# Swapping side chains in a minibinder for a DUF721 protein

The target is a bacterial DUF721 domain-containing protein.

Target sequence: MKLNQQLNLKEVLLAALKSKLNSSDYCALLLYEKWESICGKEISEKTKPKSLYKNVLTVSVENPVLIFELGFIKNEFITKINEFFSSEINGLHLDKTIKIKNIRFVNK

Starting binder sequence: NDKRDKIKKIFEKIIDLLFKALEKQGKPGERIEVIIMLLEIVEAMENNSDEEEVEKLVKKLIKKVFGDDIDEDDLKEFKDLVKEILKLIQ

In silico complex, binder last:
């Protein structure tokens, strides 16, 4: 019954999101979808990217110990995220290079 | 094509409604999480999950976005938009 010609609702939703989100919010969504591959399973289960505004990524963190630990590797995280954006821009045909300057870790 | 365009427009209305509700609740920072929940609902609809699973996910989204103090007009609008999508994919 399932045919390749049927509508892919996820693709249609992503198209709607691309038309409704600014570039920063769309990039934050891409980070969420690939979050485990960027930061690993343990961290991805306890953190979520929330927003990207003026090149600052806000990440919610479940517990304060992890906020402390992530602070030690923040610059490495920024590098990994920016490498992800560089590789995805070519595949997603984005008009602009998106780079984050900083990460703000928040509780909740 | 024509069906795709109709569904895309309905998704755009759903997104606008959800973001407006988050703004009213003072939670604009939760937009990405709400979008992820919406993606989960759509994946459940595509994976031929039973209606009970889809309804459970929708209720979870409604509670997240509208809280316990639901605006009945907004809830009805959201449910009508979801029903419209379900009709189009039949």
């Amino acid at each position: 019954m399932k045919l390749n010609q049927q509508l892919n609702l996820k693709e249609v939703l992503l198209a709607a999101l691309k038309s409704k989100l600014n570039s920063s919010d769309y990039c934050a969504l891409l980070l969420y979808e690939k979050w485990e591959s960027i930061c690993g399973k343990e961290i991805s289960e306890k953190t979520k990217p929330k927003s990207l505004y003026k090149n600052v990524l806000t990440v919610s963190v479940e517990n304060p110990v992890l906020i402390f630990e992530l602070g030690f590797i923040k610059n490495e995280f920024i590098t990994k995220i920016n490498e992800f954006f560089s590789s995805e821009i070519n595949g997603l045909h984005l008009d602009k290079t998106i780079k984050i300057k900083n990460i703000r870790f928040v509780n909740k | 094509n024509d069906k795709r365009d109709k569904i895309k427009k309905i998704f755009e209305k759903i997104i606008d409604l959800l973001f407006k509700a988050l703004e009213k609740q003072g939670k604009p920072g939760e937009r990405i999480e709400v979008i992820i929940m919406l993606l989960e609902i759509v994946e459940a609809m595509e994976n031929n999950s039973d209606e009970e699973e889809v309804e459970k996910l929708v209720k979870k989204l409604i509670k997240k976005v509208f809280g316990d103090d639901i605006d009945e007009d907004d809830l009805k609008e959201f449910k009508d938009l979801v029903k419209e999508i379900l009709k189009l994919i039949q």

Every structure and binding outcome here is a computational prediction, not a measurement.

## K8->Y, G29->S and I36->V

The starting binder is our first reference. Its K8 lies against target V12, A15 and A16, its I36 meets target Y32, and loop residue G29 has no lasting contact. What do K8->Y, G29->S and I36->V do together?

Predicted binding is about the same, so the reference stays. Y8 adds a hydrogen bond to target S19, S29 grazes target K50, and V36 keeps its partner. Small gains and losses nearby may cancel.

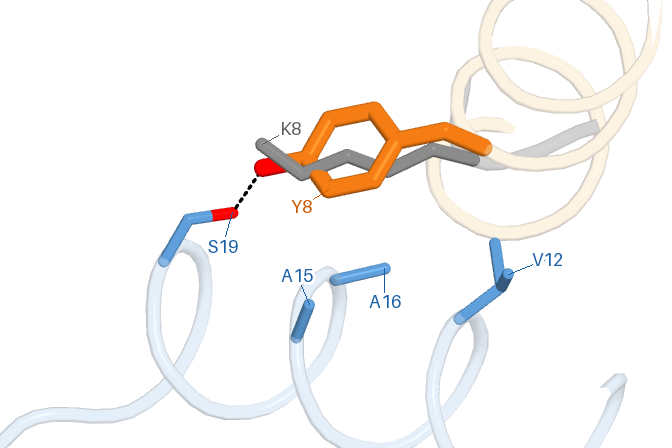
K8->Y with target V12, A15, A16 and S19; in all close-ups the old side chain is gray, the new one orange and the target blue. These views use one predicted model apiece and draw its polar contacts as dashes; the discussion ignores those that don't recur across predictions.

## I7->A

In the binder's first helix, I7 touches target L7, L9 and V12. Does shrinking it with I7->A matter?

The predicted effect is neutral. Alanine hardly reaches the target, but binder F11 and I85 now meet target L9, perhaps compensating.

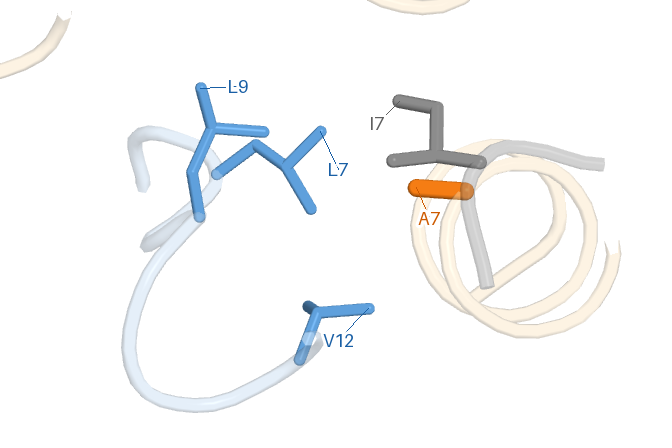
I7->A with target L7, L9 and V12.

## K8->Y

How does K8->Y fare alone, where the binder's lysine covers target V12, A15 and A16?

It comes out level in the prediction. Tyrosine keeps those partners and hydrogen-bonds to target S19, while binder E12, E43 and E46 lose some packing. An extra hydrogen bond need not bring a net gain.

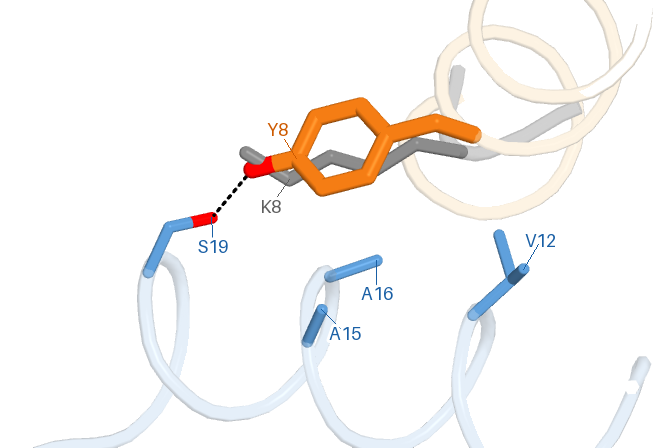
K8->Y with target V12, A15, A16 and S19.

## R31->K, N48->G and E52->K

Binder R31, in the second helix, forms a salt bridge with target D25; N48 and E52 make no steady contact. What follows from R31->K, N48->G and E52->K?

Predicted binding is essentially unchanged. Lysine preserves the positive charge and the bridge, and the other positions still do not engage the target.

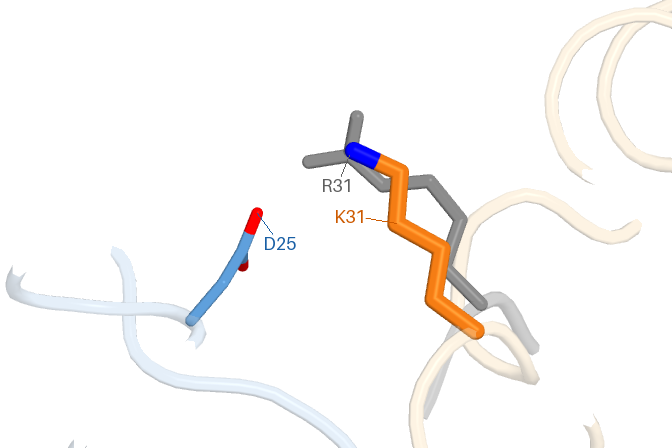
R31->K with target D25.

## E12->L

Binder E12 rests against target A16 and K20 and hydrogen-bonds to S19. What if E12->L removes its charge?

The mutant is an equivalent predicted binder. Leucine keeps the packing without the hydrogen bond, which suggests that bond is dispensable.

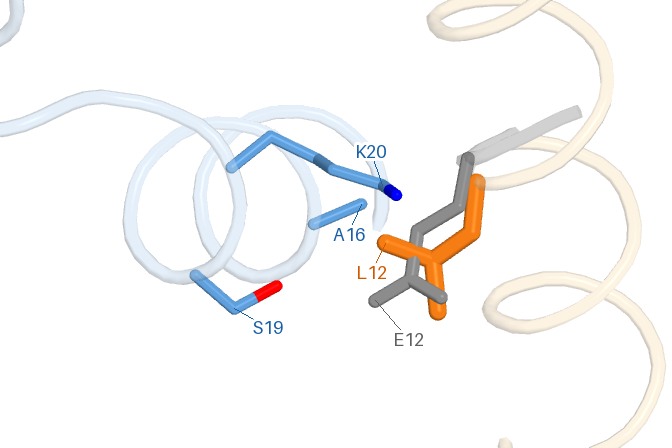
E12->L with target A16, S19 and K20.

## K79->R

K79, in the binder's fourth helix, has no regular target partner. Does K79->R make a difference?

The swap is computed to be neutral. Arginine keeps the charge and likewise finds no partner.

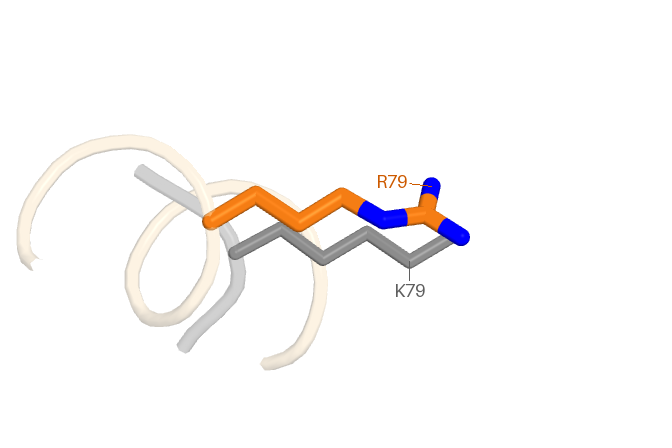
K79->R, with no target residue close enough to draw.

## I7->E and I36->V

Binder I7 meets target L7, L9 and V12, and I36 meets target Y32. How does the interface take I7->E with I36->V?

The prediction puts this mutant level with the reference. Glutamate only brushes target L9 and V12, while valine retains the tyrosine contact. Binder F11 again reaches L9, possibly covering for the lost isoleucine.

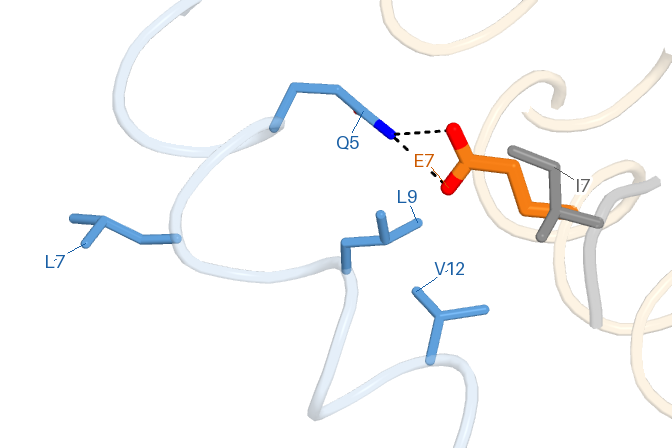
I7->E with target Q5, L7, L9 and V12.

## P28->A

Binder P28 sits in a loop without steady target contact. What comes of P28->A, which frees the backbone from proline's ring?

Predicted binding holds steady. Alanine makes no contact either, and the loop apparently tolerates the extra freedom.

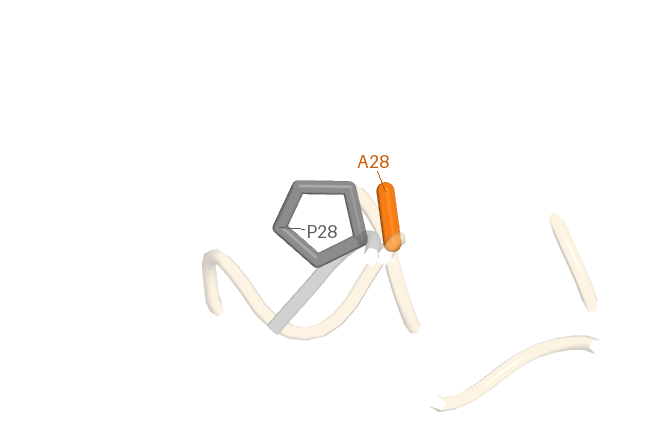
P28->A, with no target residue close enough to draw.

## E12->M and E46->F

Binder E12 contacts target A16, S19 and K20. E46, at the end of the second helix, touches target N8 and L9 and hydrogen-bonds to the backbone of L9 and K10. What happens with the nonpolar pair E12->M and E46->F?

The predicted effect is negligible. Methionine still lies against target A16 and K20, while phenylalanine merely skims target L7. The hydrogen bonds vanish, and the contacts do not explain why that costs so little.

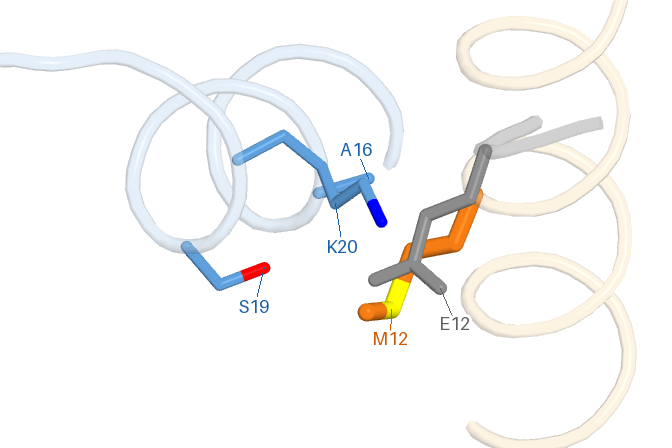
E12->M with target A16, S19 and K20.

## R4->Y, I35->S and E46->N

Binder R4 touches target V12, I35 sits against target L17, L21 and L29, and E46 holds the backbone of target L9 and K10. Where do R4->Y, I35->S and E46->N lead?

Predicted binding is stronger, and this mutant becomes the reference. Y4 spans target L7 and V12, S35 touches L17 and L29 but not L21, and N46 makes only glancing contact. The aromatic ring may cover its nonpolar patch better, or the smaller serine may relieve crowding, but no swap is tested alone.

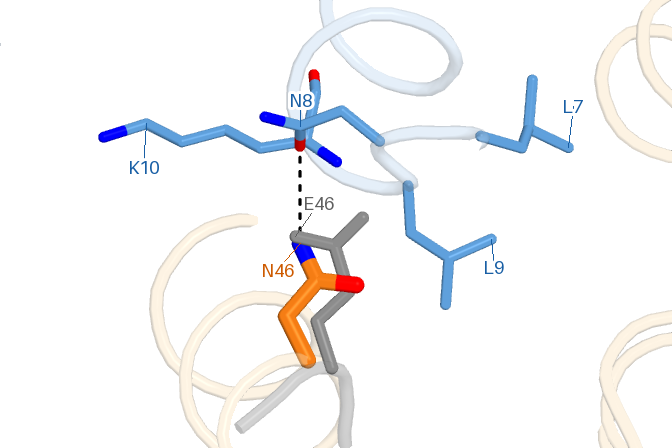
E46->N with target L7, N8, L9 and K10.

## K20->R

The binder's own K20, in the first helix, has no lasting target contact. What about K20->R?

The swap is computed to make no real difference, probably because arginine keeps the charge and also stays out of the interface.

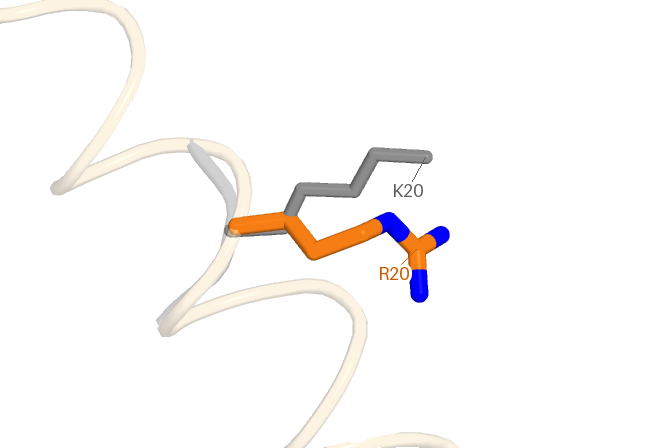
Binder swap K20->R, with no target residue close enough to draw.

## F11->A and I32->R

Binder F11 now covers target L9, V12 and L13, and I32 touches target D25. What is the balance of F11->A and I32->R?

The mutant comes out even in the prediction. Alanine just grazes target A16, whereas arginine forms a salt bridge with target D25, hydrogen-bonds to the K50 backbone and touches S51. Gains at one site may offset losses at the other, so F11 is not shown to be expendable.

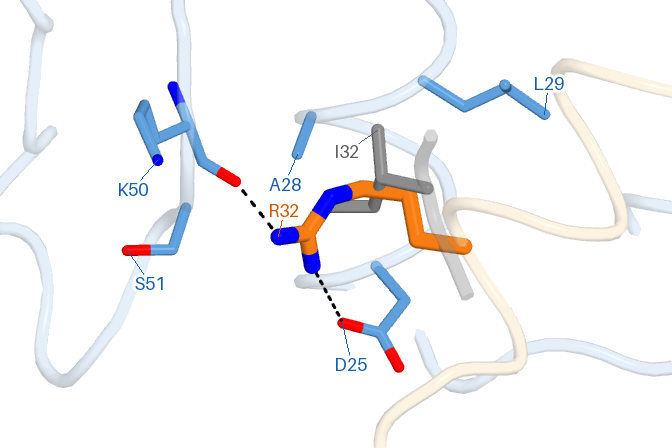
I32->R with target D25, A28, L29, K50 and S51.

## F11->Y and E12->S

Binder F11 lies over target L9, V12 and L13, while E12 meets A16, S19 and K20. How do F11->Y and E12->S compare?

Predicted binding is much as before. Tyrosine keeps a ring against target V12 and L13 and hydrogen-bonds to the L9 backbone, while serine largely withdraws. Retaining the ring may be what counts.

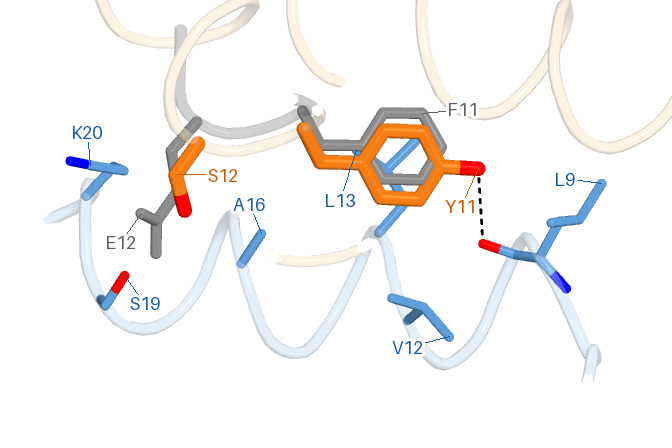
F11->Y and E12->S with target L9, V12, L13, A16, S19 and K20.

## L39->I

Binder L39, in the second helix, nestles among target L13, L14, L17, L29 and E33. Does the different branching of L39->I matter?

The predicted effect is neutral. Isoleucine gives up target L14 but keeps the rest, so similar nonpolar bulk seems sufficient.

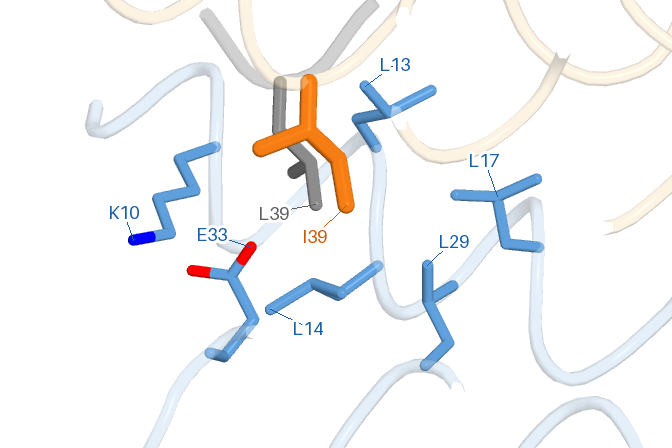
L39->I with target K10, L13, L14, L17, L29 and E33.

## I32->Y and I89->A

Binder I32 touches target D25, and I89, in the fourth helix, touches target L9. What results from enlarging one and trimming the other with I32->Y and I89->A?

This mutant is a better predicted binder and becomes the reference. Binder Y32 lies against target A28, L29 and K50 and hydrogen-bonds to the P49 backbone, while A89 still meets L9. Tyrosine's nonpolar ring and polar tip plausibly suit this junction of helix and strand, though the credit cannot be divided between the swaps.

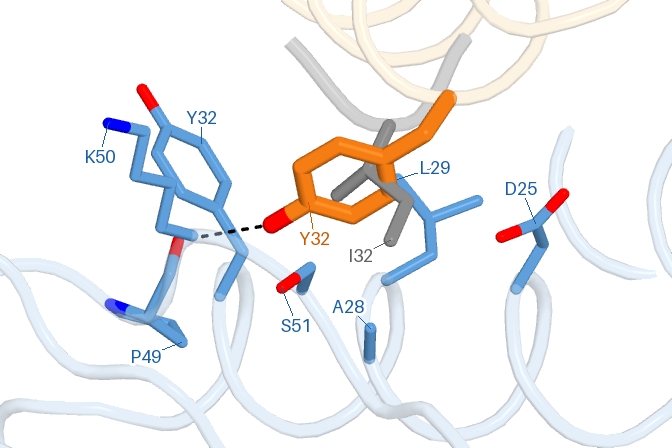
I32->Y with target D25, A28, L29, Y32, P49, K50 and S51.

## S35->A, M45->I and N46->Q

Binder S35 meets target L17 and L29, M45 now lacks a steady partner, and N46 skims target N8, L9 and K10. What do S35->A, M45->I and N46->Q change?

Predicted binding stays comparable. Alanine keeps serine's partners, hinting that the hydroxyl is unnecessary, and I45 makes no contact. The longer glutamine restores hydrogen bonds to the target backbone at L9 and K10, without evident benefit.

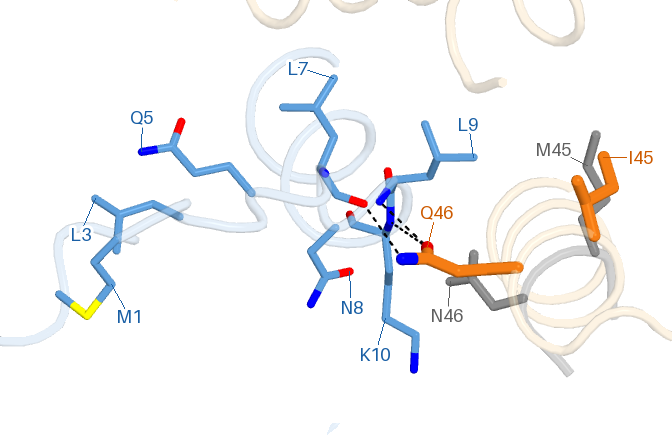
N46->Q and M45->I with target M1, L3, Q5, L7, N8, L9 and K10.

## L38->F

Binder L38, in the second helix, leans on target L13. How does the larger ring of L38->F fare?

It is computed to be neither favorable nor unfavorable. Phenylalanine keeps the same partner, and binder I15 and L39 pick up target L13 and L17, respectively. There appears to be room, but little reward for filling it.

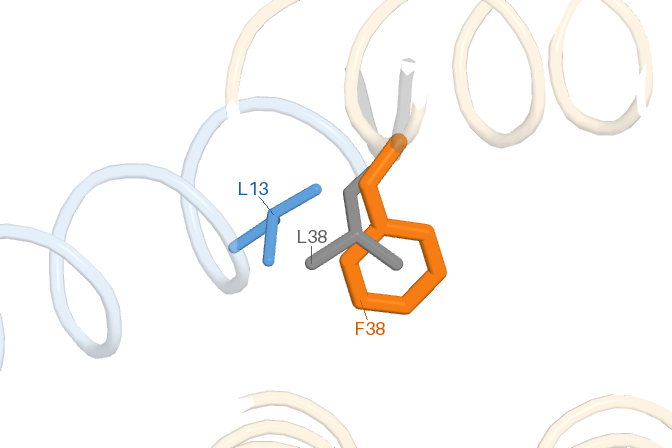
L38->F with target L13.

## K3->M and S35->I

Binder K3 touches target L7, and S35 faces target L17 and L29. What happens with K3->M and S35->I, which restores the original isoleucine?

Predicted binding is far weaker, so both swaps are dropped. Methionine keeps the L7 contact and isoleucine regains target L21, but binder F19, Y32 and L39 lose hold of target K20, L29 and E33, respectively. The branched side chain may crowd its neighbors, including the tyrosine now at 32. That fits the results with serine and alanine, although K3->M cannot be cleared.

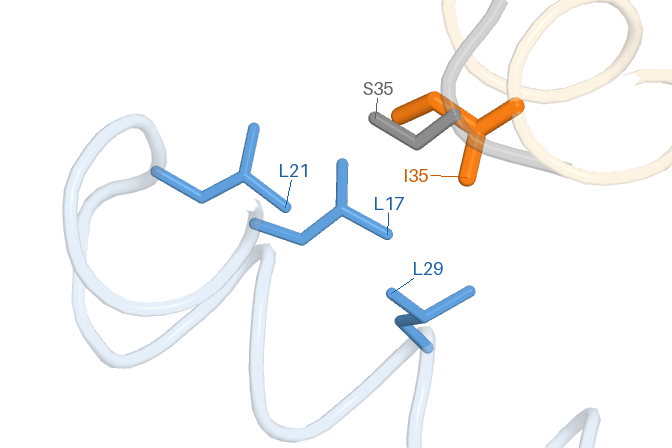
S35->I with target L17, L21 and L29.

## I36->V

Binder I36 rests against target Y32. What does I36->V, seen earlier alongside other swaps, do alone in the present reference?

The mutant comes out ahead in the prediction and becomes the reference. Valine touches the same tyrosine, so the contacts do not explain the gain. Earlier mutants carrying it were level, suggesting that its effect depends on the surrounding residues.

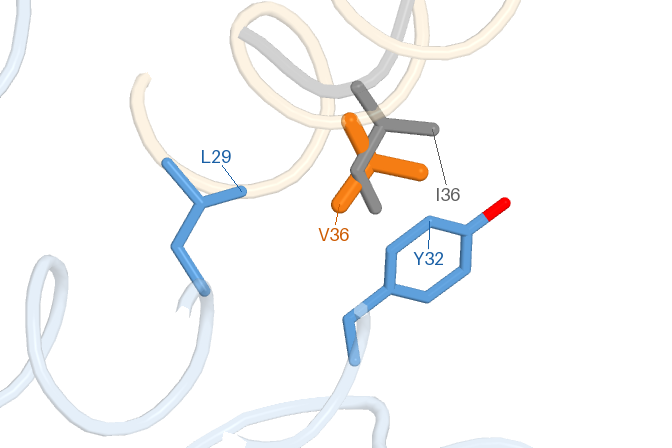
I36->V with target L29 and Y32.

## What this target wants from a binder

The best design carries R4->Y, I32->Y, I35->S, I36->V, E46->N and I89->A. It is a far better predicted binder than the start, and its interface is modelled with confidence.

Final binder sequence: NDKYDKIKKIFEKIIDLLFKALEKQGKPGERYEVSVMLLEIVEAMNNNSDEEEVEKLVKKLIKKVFGDDIDEDDLKEFKDLVKEILKLAQ

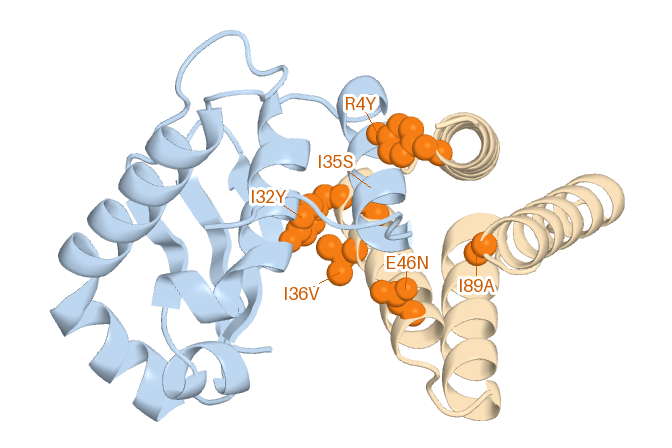
The final complex, with the target pale blue, the binder pale orange and side chains that differ from the start as orange spheres.

The predictions favor nonpolar cover for the target's leucine-rich helical face. Binder Y4, I7, F11, I15 and F19 follow it from target L7 to L21, while L38, L39 and V42 gather around target L13, and I85 and A89 meet L9. Modest changes of shape are tolerated at binder positions 11, 38 and 39, and position 7 accepts even alanine. Binder D16 and E43 supply salt bridges to target K20 and K10, though neither is tested by a swap.

Near target L29, the favored arrangement is a tyrosine at binder position 32 reaching the P49 backbone, a small serine or alanine at 35, and valine at 36. Only the valine's predicted benefit is isolated; the tyrosines at 4 and 32 and the serine arrive with other swaps.

The combination to avoid is isoleucine at 35 with methionine at 3, with bulk at 35 the likelier culprit. Hydrogen bonds from binder positions 8, 12 and 46 appear optional, and the swaps tried away from the interface bring no predicted gain.